# Substitutions in a minibinder against an MmcQ/YjbR family protein

The target was an MmcQ/YjbR family DNA-binding protein from Actinomycetes.

Target sequence: MDDAQLYEVAFTHALELPGAEERPFAPGWTAVRVAEKWFMVATERQGQQLINVKATPDDITALRQAYTSIQPGYHMNKTHWISITAGDDMSAQFVRELITDSYALIVAALPRAKRPYLSAPYLAN

Starting binder sequence: SEEKIILLYNSDDEEFLKNQVKAILRNMMEMDEETVEKVSEKIMEGWKENGGEKVKVIVEYVNIYGEKKKVIIKLYREDGKIFFSFKYLN

Computed backbone of the complex, before any changes:
């Protein structure tokens, strides 16, 4: 997939998730949060679109090993964040799955009263 | 560790500049709000004392994950642009 497709797929999907809202993250960075917690962060690096998402430390190790387009979280805590870039090893469906997984991690860590209403697929145990 | 550099929106409004600094401290460096307020005030005091040109601070803090960090933070003007940078020492 290319840069324009990555950006469009990522933001379209992230903003469809329950309780998601887009907000400025830092100068030149925009992001999506749920209950005031960030699950997707976007910026441009050397003219390339870059999407940061959360994953567990074990998943980060496996993802970075398997995918050239997955790198340590740019300007983020690399124990908890990965960067997704455009590339032939990225598909729209896989990008959506990574974003949903990041969202699910955030929601699972919220106090029950702060969780948005979710269907069972979003509540990944 | 690698120095991380963010180009800020250029502004003569010190409060607008401070808010950009606070966003980076909070969102990228994952400081808690008490630390964000203290560190941002220290940065902006040094910025004002240096005529809005350059400030460097060294900070120790505990992030939202409980990890202890030591960091060099700079706010500086270069070629008419304002940059924020940070580099972890540990």
């Amino acid at each position: 997939m290319d840069d324009a497709q990555l950006y469009e797929v990522a933001f379209t999907h992230a903003l469809e998730l329950p309780g998601a809202e887009e907000r400025p993250f830092a100068p030149g960075w925009t992001a999506v949060r749920v209950a005031e917690k960030w699950f997707m962060v976007a910026t441009e690096r050397q003219g390339q679109q870059l999407i940061n998402v959360k994953a567990t430390p074990d998943d980060i190790t496996a993802l970075r090993q398997a995918y050239t387009s997955i790198q340590p979280g740019y300007h983020m805590n690399k124990t908890h964040w990965i960067s997704i870039t455009a590339g032939d090893d990225m598909s729209a469906q896989f990008v959506r799955e990574l974003i949903t997984d990041s969202y699910a991690l955030i929601v699972a860590a919220l106090p029950r009263a702060k969780r948005p209403y979710l269907s069972a697929p979003y509540l990944a145990n | 560790s690698e120095e991380k550099i963010i180009l800020l929106y250029n502004s003569d409004d010190e409060e607008f500049l401070k808010n950009q600094v606070k966003a980076i401290l909070r969102n990228m460096m994952e400081m808690d709000e008490e630390t964000v307020e203290k560190v941002s005030e220290k940065i902006m005091e040094g910025w004002k004392e240096n005529g809005g040109e350059k400030v460097k601070v060294i900070v120790e803090y505990v992030n939202i994950y409980g990890e202890k960090k030591k960091v060099i933070i700079k706010l500086y003007r270069e070629d008419g642009k304002i940059f924020f940078s940070f580099k972890y020492l540990n």

All structures and outcomes described here were computed, and none has been tested experimentally.

## I5H + Y65S

With I5H + Y65S, predicted affinity fell sharply from that of the starting design. The binder's loop residue Y65 had hydrogen-bonded to target K54 and packed against target H80, contacts that a short serine would struggle to reach. I5, on the first strand, had only grazed target H75. No reliable pose emerged, so neither substitution could be singled out.

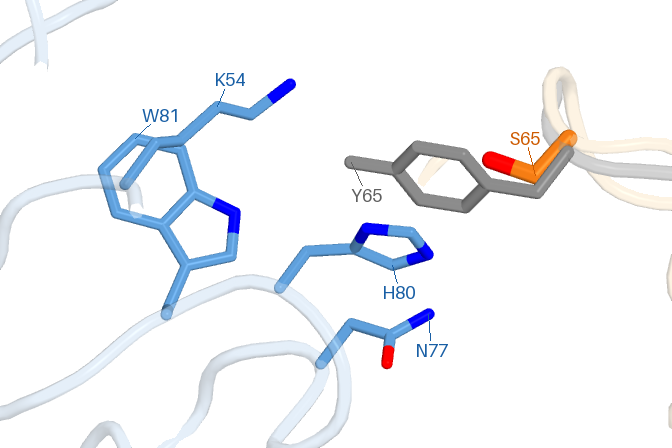
Y65S overlaid on the earlier pose near target K54, N77, H80 and W81, with the old side chain gray, the new one orange and target residues blue. Throughout, dashed lines are the polar contacts of just the one model drawn; some don't hold up in repeat predictions, and the text doesn't count them.

## A23Q + Y65L

Predicted binding was essentially unchanged by A23Q + Y65L. On the binder's first helix, glutamine packed against target F25 and A26, which alanine had hardly reached. L65 lost the hydrogen bond to target K54 and only brushed N77 and H80. Gain and loss may have cancelled, and the starting design was retained.

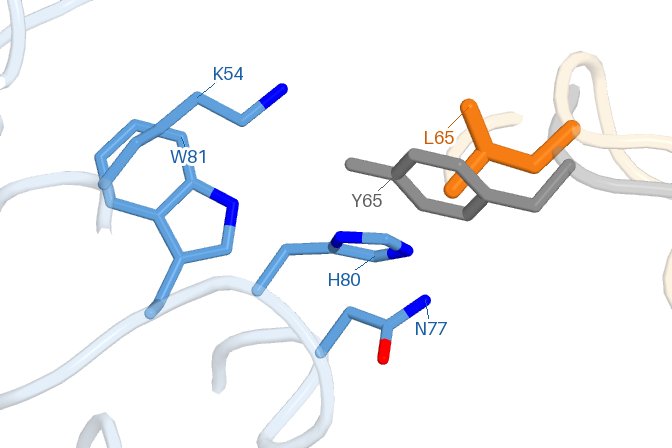
Y65L beside target K54, N77, H80 and W81.

## I5L + Y65F

I5L + Y65F greatly reduced predicted binding and gave no dependable pose. Phenylalanine lacks the hydroxyl available for bonding to target K54, but the leucine design had lost that bond without a net penalty. Suspicion therefore also fell on binder position 5, although it was never changed alone.

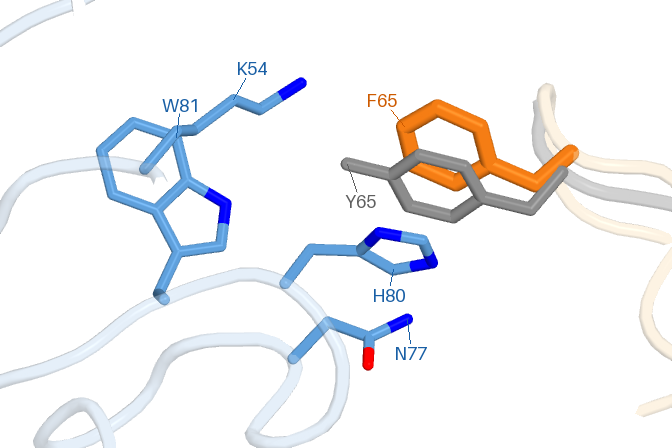
Y65F overlaid on the earlier pose, with target K54, N77, H80 and W81.

## I6F + E30D

Predicted affinity fell with I6F + E30D. On the first strand, F6 kept isoleucine's contact with target H75 and added W29, while the shorter D30 lost a faint loop contact with target W81. Binder M28 gained packing on target A26, but Y65 lost its bond to K54, suggesting that better local packing came at a cost elsewhere.

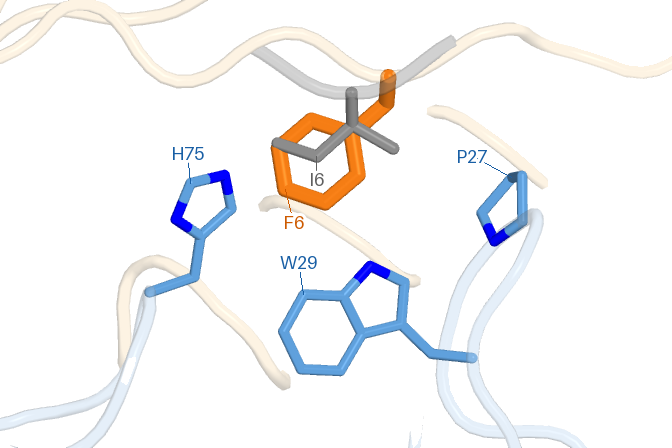
I6F among target P27, W29 and H75.

## Y9R + E30V

Y9R + E30V was expected to hurt binding severely. The binder's loop residue Y9 had packed on target P27 and hydrogen-bonded to the G28 backbone. Arginine replaced its ring with a flexible cation, while valine removed a carboxylate near target N77 and W81. Without a credible pose, the cause remained unresolved.

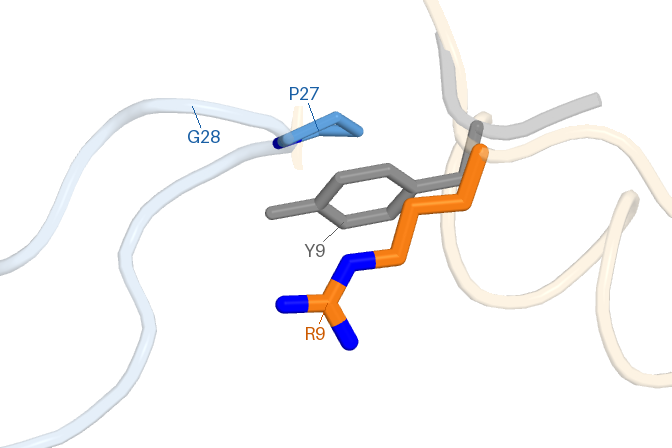
Y9R beside target P27 and G28.

## K4E + L7P

Predicted affinity rose markedly with K4E + L7P, which became the best design so far. On the binder's first strand, K4 had placed a positive charge near target K78. Glutamate turned that likely repulsion into a salt bridge and added a hydrogen bond to target H75.

P7 made only glancing contact with target A26 and P27, though proline may have reshaped the strand. The pose shifted: binder L8, Q20 and I24 stopped packing on P27, while Y9 gained target F25 and A26, and R26 gained target E36. Charge reversal was a plausible explanation, but its effect could not be separated from the proline's.

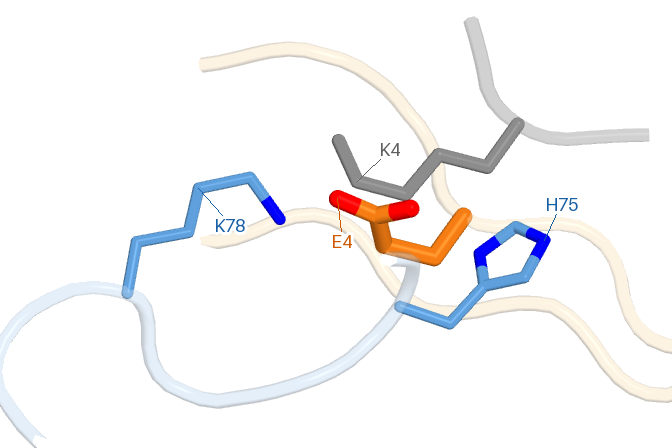
K4E with target H75 and K78.

## Y9F + I64F

Y9F + I64F lowered predicted affinity relative to the K4E + L7P design. F9 packed on target F25, A26 and P27 just as tyrosine had, and F64, in a binder loop, packed on target K37, which isoleucine had scarcely met. These contacts did not explain the decline.

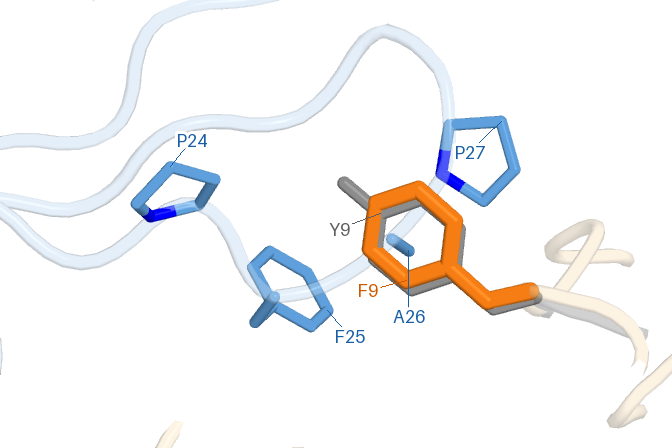
Y9F against target P24, F25, A26 and P27.

## L8Y + Y9D

Predicted binding was reduced by L8Y + Y9D. In this binder loop, Y8 gained packing on target F25, but D9 kept only P27 from the former tyrosine's contacts. New contacts from binder I6 and Q20 to F25 did not rescue the design. A short carboxylate may have suited this nonpolar patch poorly, although Y8 could also have been responsible.

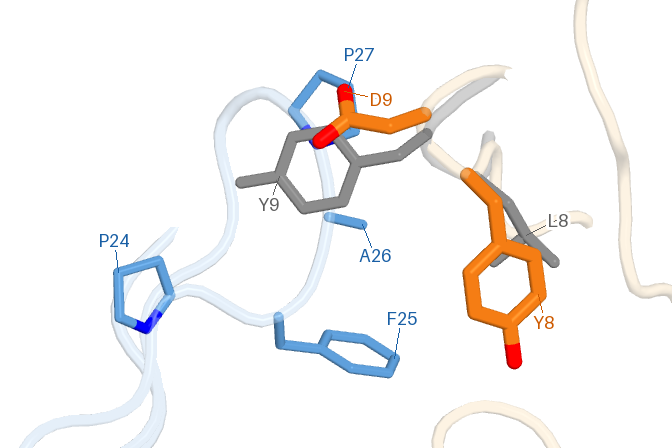
L8Y + Y9D near target P24, F25, A26 and P27.

## A23M + Y65D

A23M + Y65D was expected to hurt binding. M23 packed on target F25 more closely than alanine had. D65 hydrogen-bonded to target H80 but, despite its complementary charge, lost tyrosine's contacts with K54, perhaps for lack of reach. Binder I64 gained packing on H80, while R26 lost it on target E36.

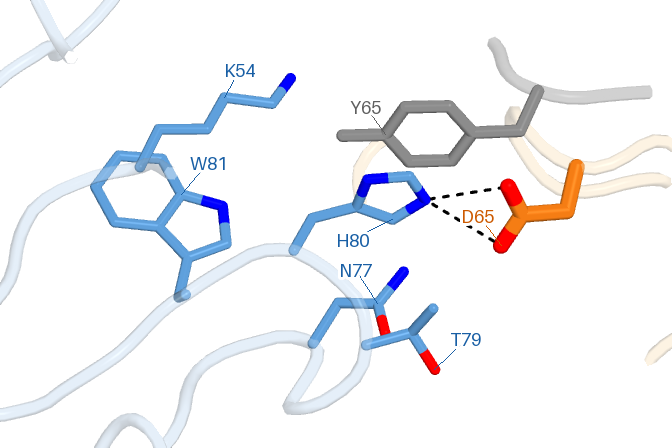
Y65D with target K54, N77, T79, H80 and W81.

## E4S + M28Y

Predicted affinity dropped steeply with E4S + M28Y. Serine preserved the contacts with target H75 but gave up the K78 salt bridge. On the first helix, M28 had nestled against target W29, W38, H75 and M76. Tyrosine exchanged H75 for F25, and binder I6 also lost its packing on H75. The rigid ring may have fitted less well than flexible methionine, compounding the lost charge pair.

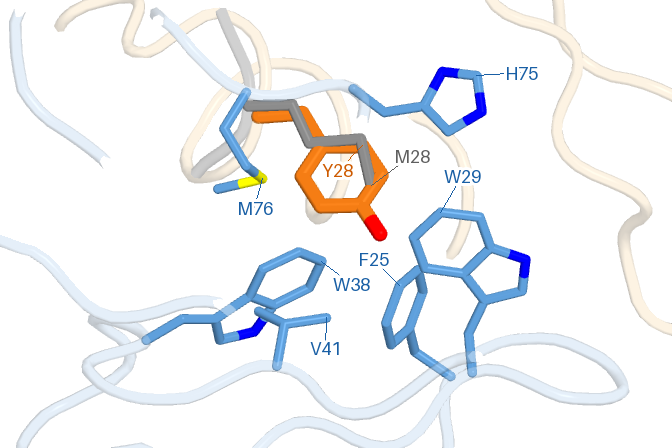
M28Y among target F25, W29, W38, V41, H75 and M76.

## Y9M + M28I

Y9M + M28I left predicted binding about the same and was not carried forward. M9 still packed on target A26 and P27, with P24 replacing F25. I28 retained target W29, W38 and M76, although both it and binder E4 ceased to pack on H75. Aliphatic side chains of moderate size appeared adequate at both positions.

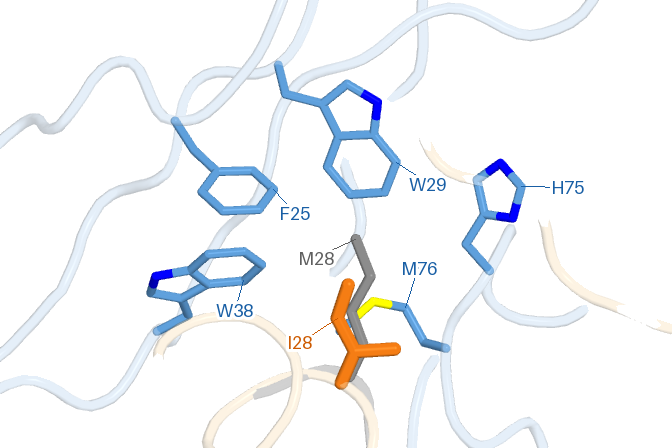
M28I among target F25, W29, W38, H75 and M76.

## R26N + M28T

Two helix substitutions, R26N + M28T, reduced predicted binding. R26 had packed on target E36 and K37 and formed a salt bridge with E36, whereas asparagine offered only a hydrogen bond to K37. The small, polar T28 kept target M76 but lost both tryptophans and H75. Either loss could have outweighed a new backbone hydrogen bond from binder I5 to H75.

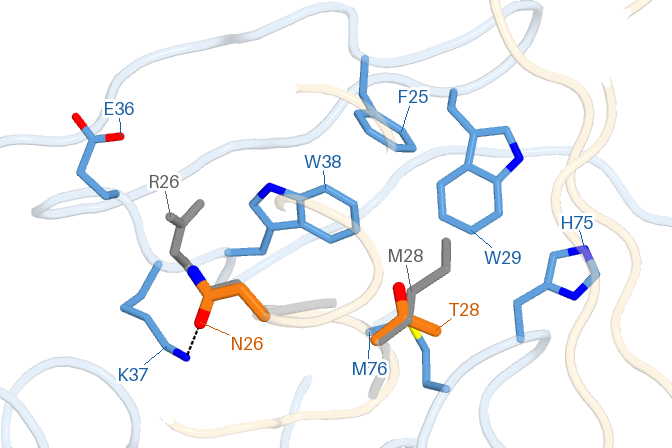
R26N + M28T with target F25, W29, E36, K37, W38, H75 and M76.

## N27R + E30D

N27R + E30D caused a large fall in predicted affinity, with no reliable pose. On the first helix, N27 had packed on target W38 and hydrogen-bonded to its backbone, while E30 by now bonded to target N77 and W81. Arginine was possibly too long for the first site, and aspartate too short for the second.

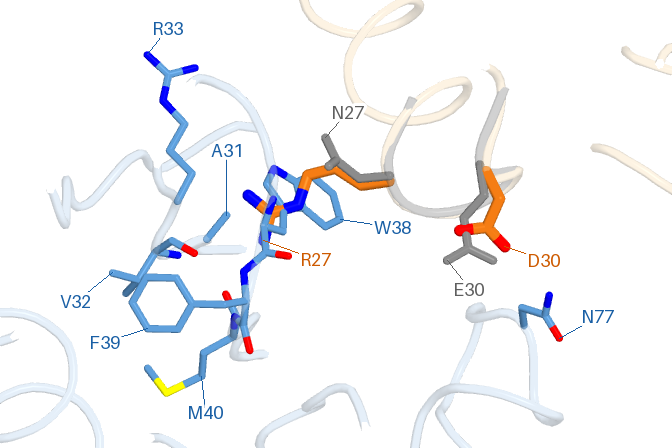
N27R + E30D overlaid on the earlier pose, near target residues including W38, F39, M40 and N77.

## E30R + E67T

Predicted binding was far weaker with E30R + E67T, and the binder could not be placed with confidence. E67, on the third strand, had only skimmed target N77, so suspicion rested more on position 30. There, arginine replaced the hydrogen-bond acceptor for target N77 and W81 with a cation, in a region containing the target's K37 and K54.

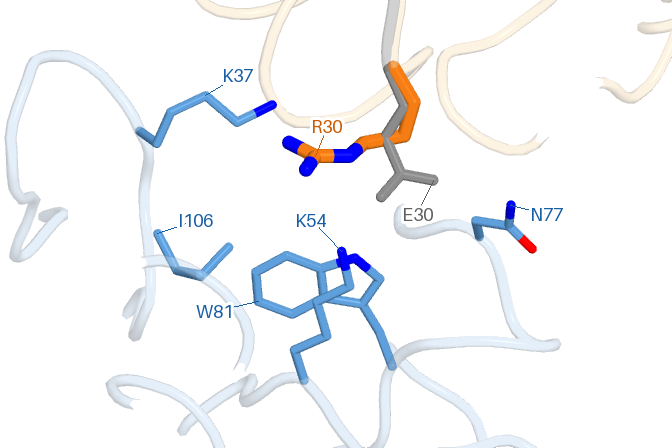
E30R overlaid on the earlier pose, near target K37, K54, N77 and W81.

## Y9E + N10L

Y9E + N10L made little difference to predicted affinity and was set aside. E9 packed only on target P27, but binder I6 picked up F25, and position 10 made no lasting target contact as either residue. Neither a ring nor a neutral side chain therefore seemed essential at position 9.

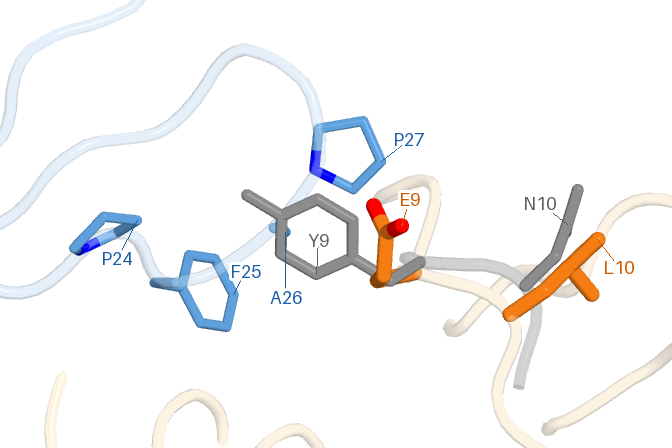
Y9E + N10L near target P24, F25, A26 and P27.

## Y9E + E30D

With Y9E + E30D, predicted affinity fell. E9 now scarcely reached target P27, and D30 kept the hydrogen bond to target N77 but lost the one to W81. Since Y9E had been tolerated alongside N10L, shortening the acid at position 30 was the likelier cause.

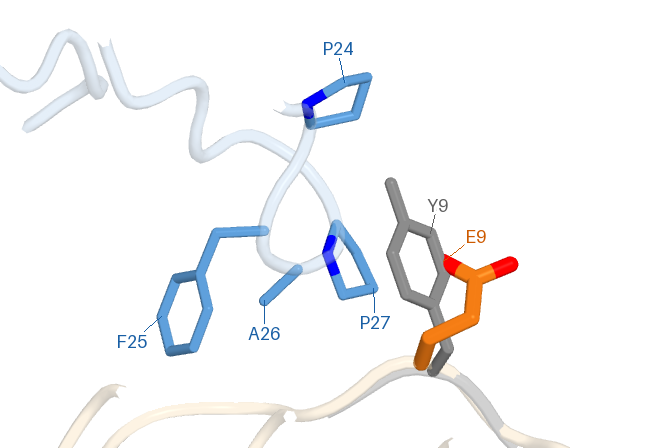
Y9E beside target P24, F25, A26 and P27.

## E4N + L8K

Predicted binding held steady with E4N + L8K, so the best design so far was kept. N4 maintained the contacts with target H75, and K8, like leucine, remained peripheral. The salt bridge to target K78 passed from position 4 to binder E2, and P7 gained packing on target P27. A neighbouring acid could apparently supply the charge.

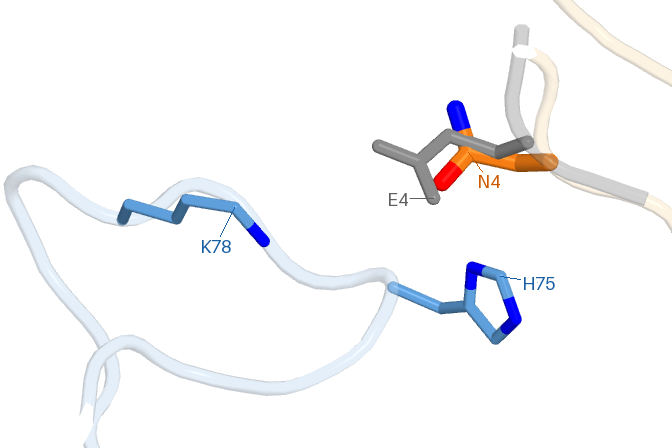
E4N with target H75 and K78.

## I58E + F86R

I58E + F86R improved predicted binding and was carried forward. On the fourth strand, F86 had only brushed target H75, whereas arginine, a long hydrogen-bond donor, reached its backbone. Position 58, on the second strand, had no stable target contact before or after, making R86 the more direct explanation, though it was not tested alone. Binder N27 gained a hydrogen bond to the target's E36 backbone and E67 gained one to N77, while E4 lost its bond to H75 and E30 its bond to N77.

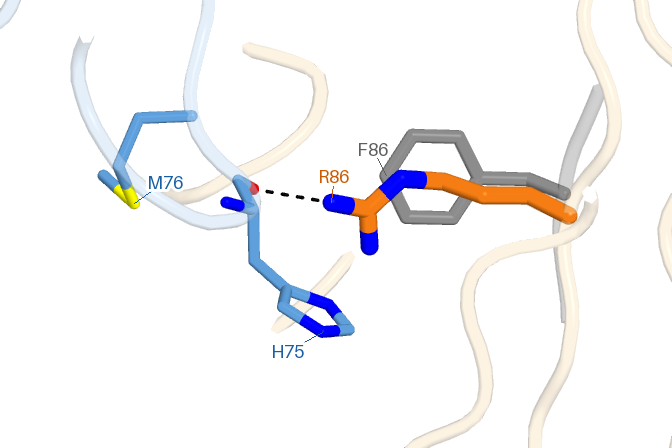
F86R beside target H75 and M76.

## The final design and the target's preferences

The best design overall carried K4E + L7P + I58E + F86R. Its interface was modelled with confidence, and its predicted binding was far better than at the start.

Final binder sequence: SEEEIIPLYNSDDEEFLKNQVKAILRNMMEMDEETVEKVSEKIMEGWKENGGEKVKVEVEYVNIYGEKKKVIIKLYREDGKIFFSRKYLN

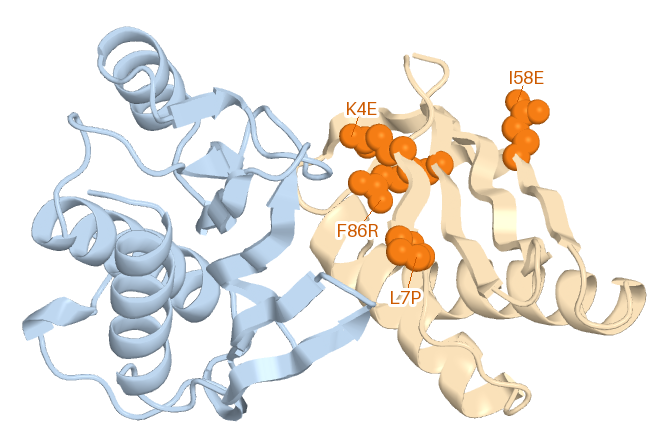
The final complex, with the target pale blue, the binder pale orange and side chains that differ from the start as orange spheres.

The predictions favored a nonpolar centre ringed by polar contacts, although paired substitutions left individual contributions uncertain. Binder position 28 suited methionine or isoleucine against target W29, W38 and M76, supported by I6 on W29 and H75. Position 9 covered the target's F25 to P27 stretch as tyrosine, but tolerated methionine or glutamate in some pairings.

Around this centre, the predictions favored an acid at or near binder position 4 for target K78, the compact amide of N27 for the E36 and W38 backbone, and a full-length glutamate at 30 for W81. Binder R26 lay against target K37, Y65 engaged K54 and H80, E67 bonded to N77 and H80, and R86 reached the H75 backbone.

The predictions argued against a positive charge facing target K78, a bulky ring or small polar residue at binder position 28, and arginine at 27. Every design that replaced I5 or E30 also had lower predicted affinity, making both positions best left alone.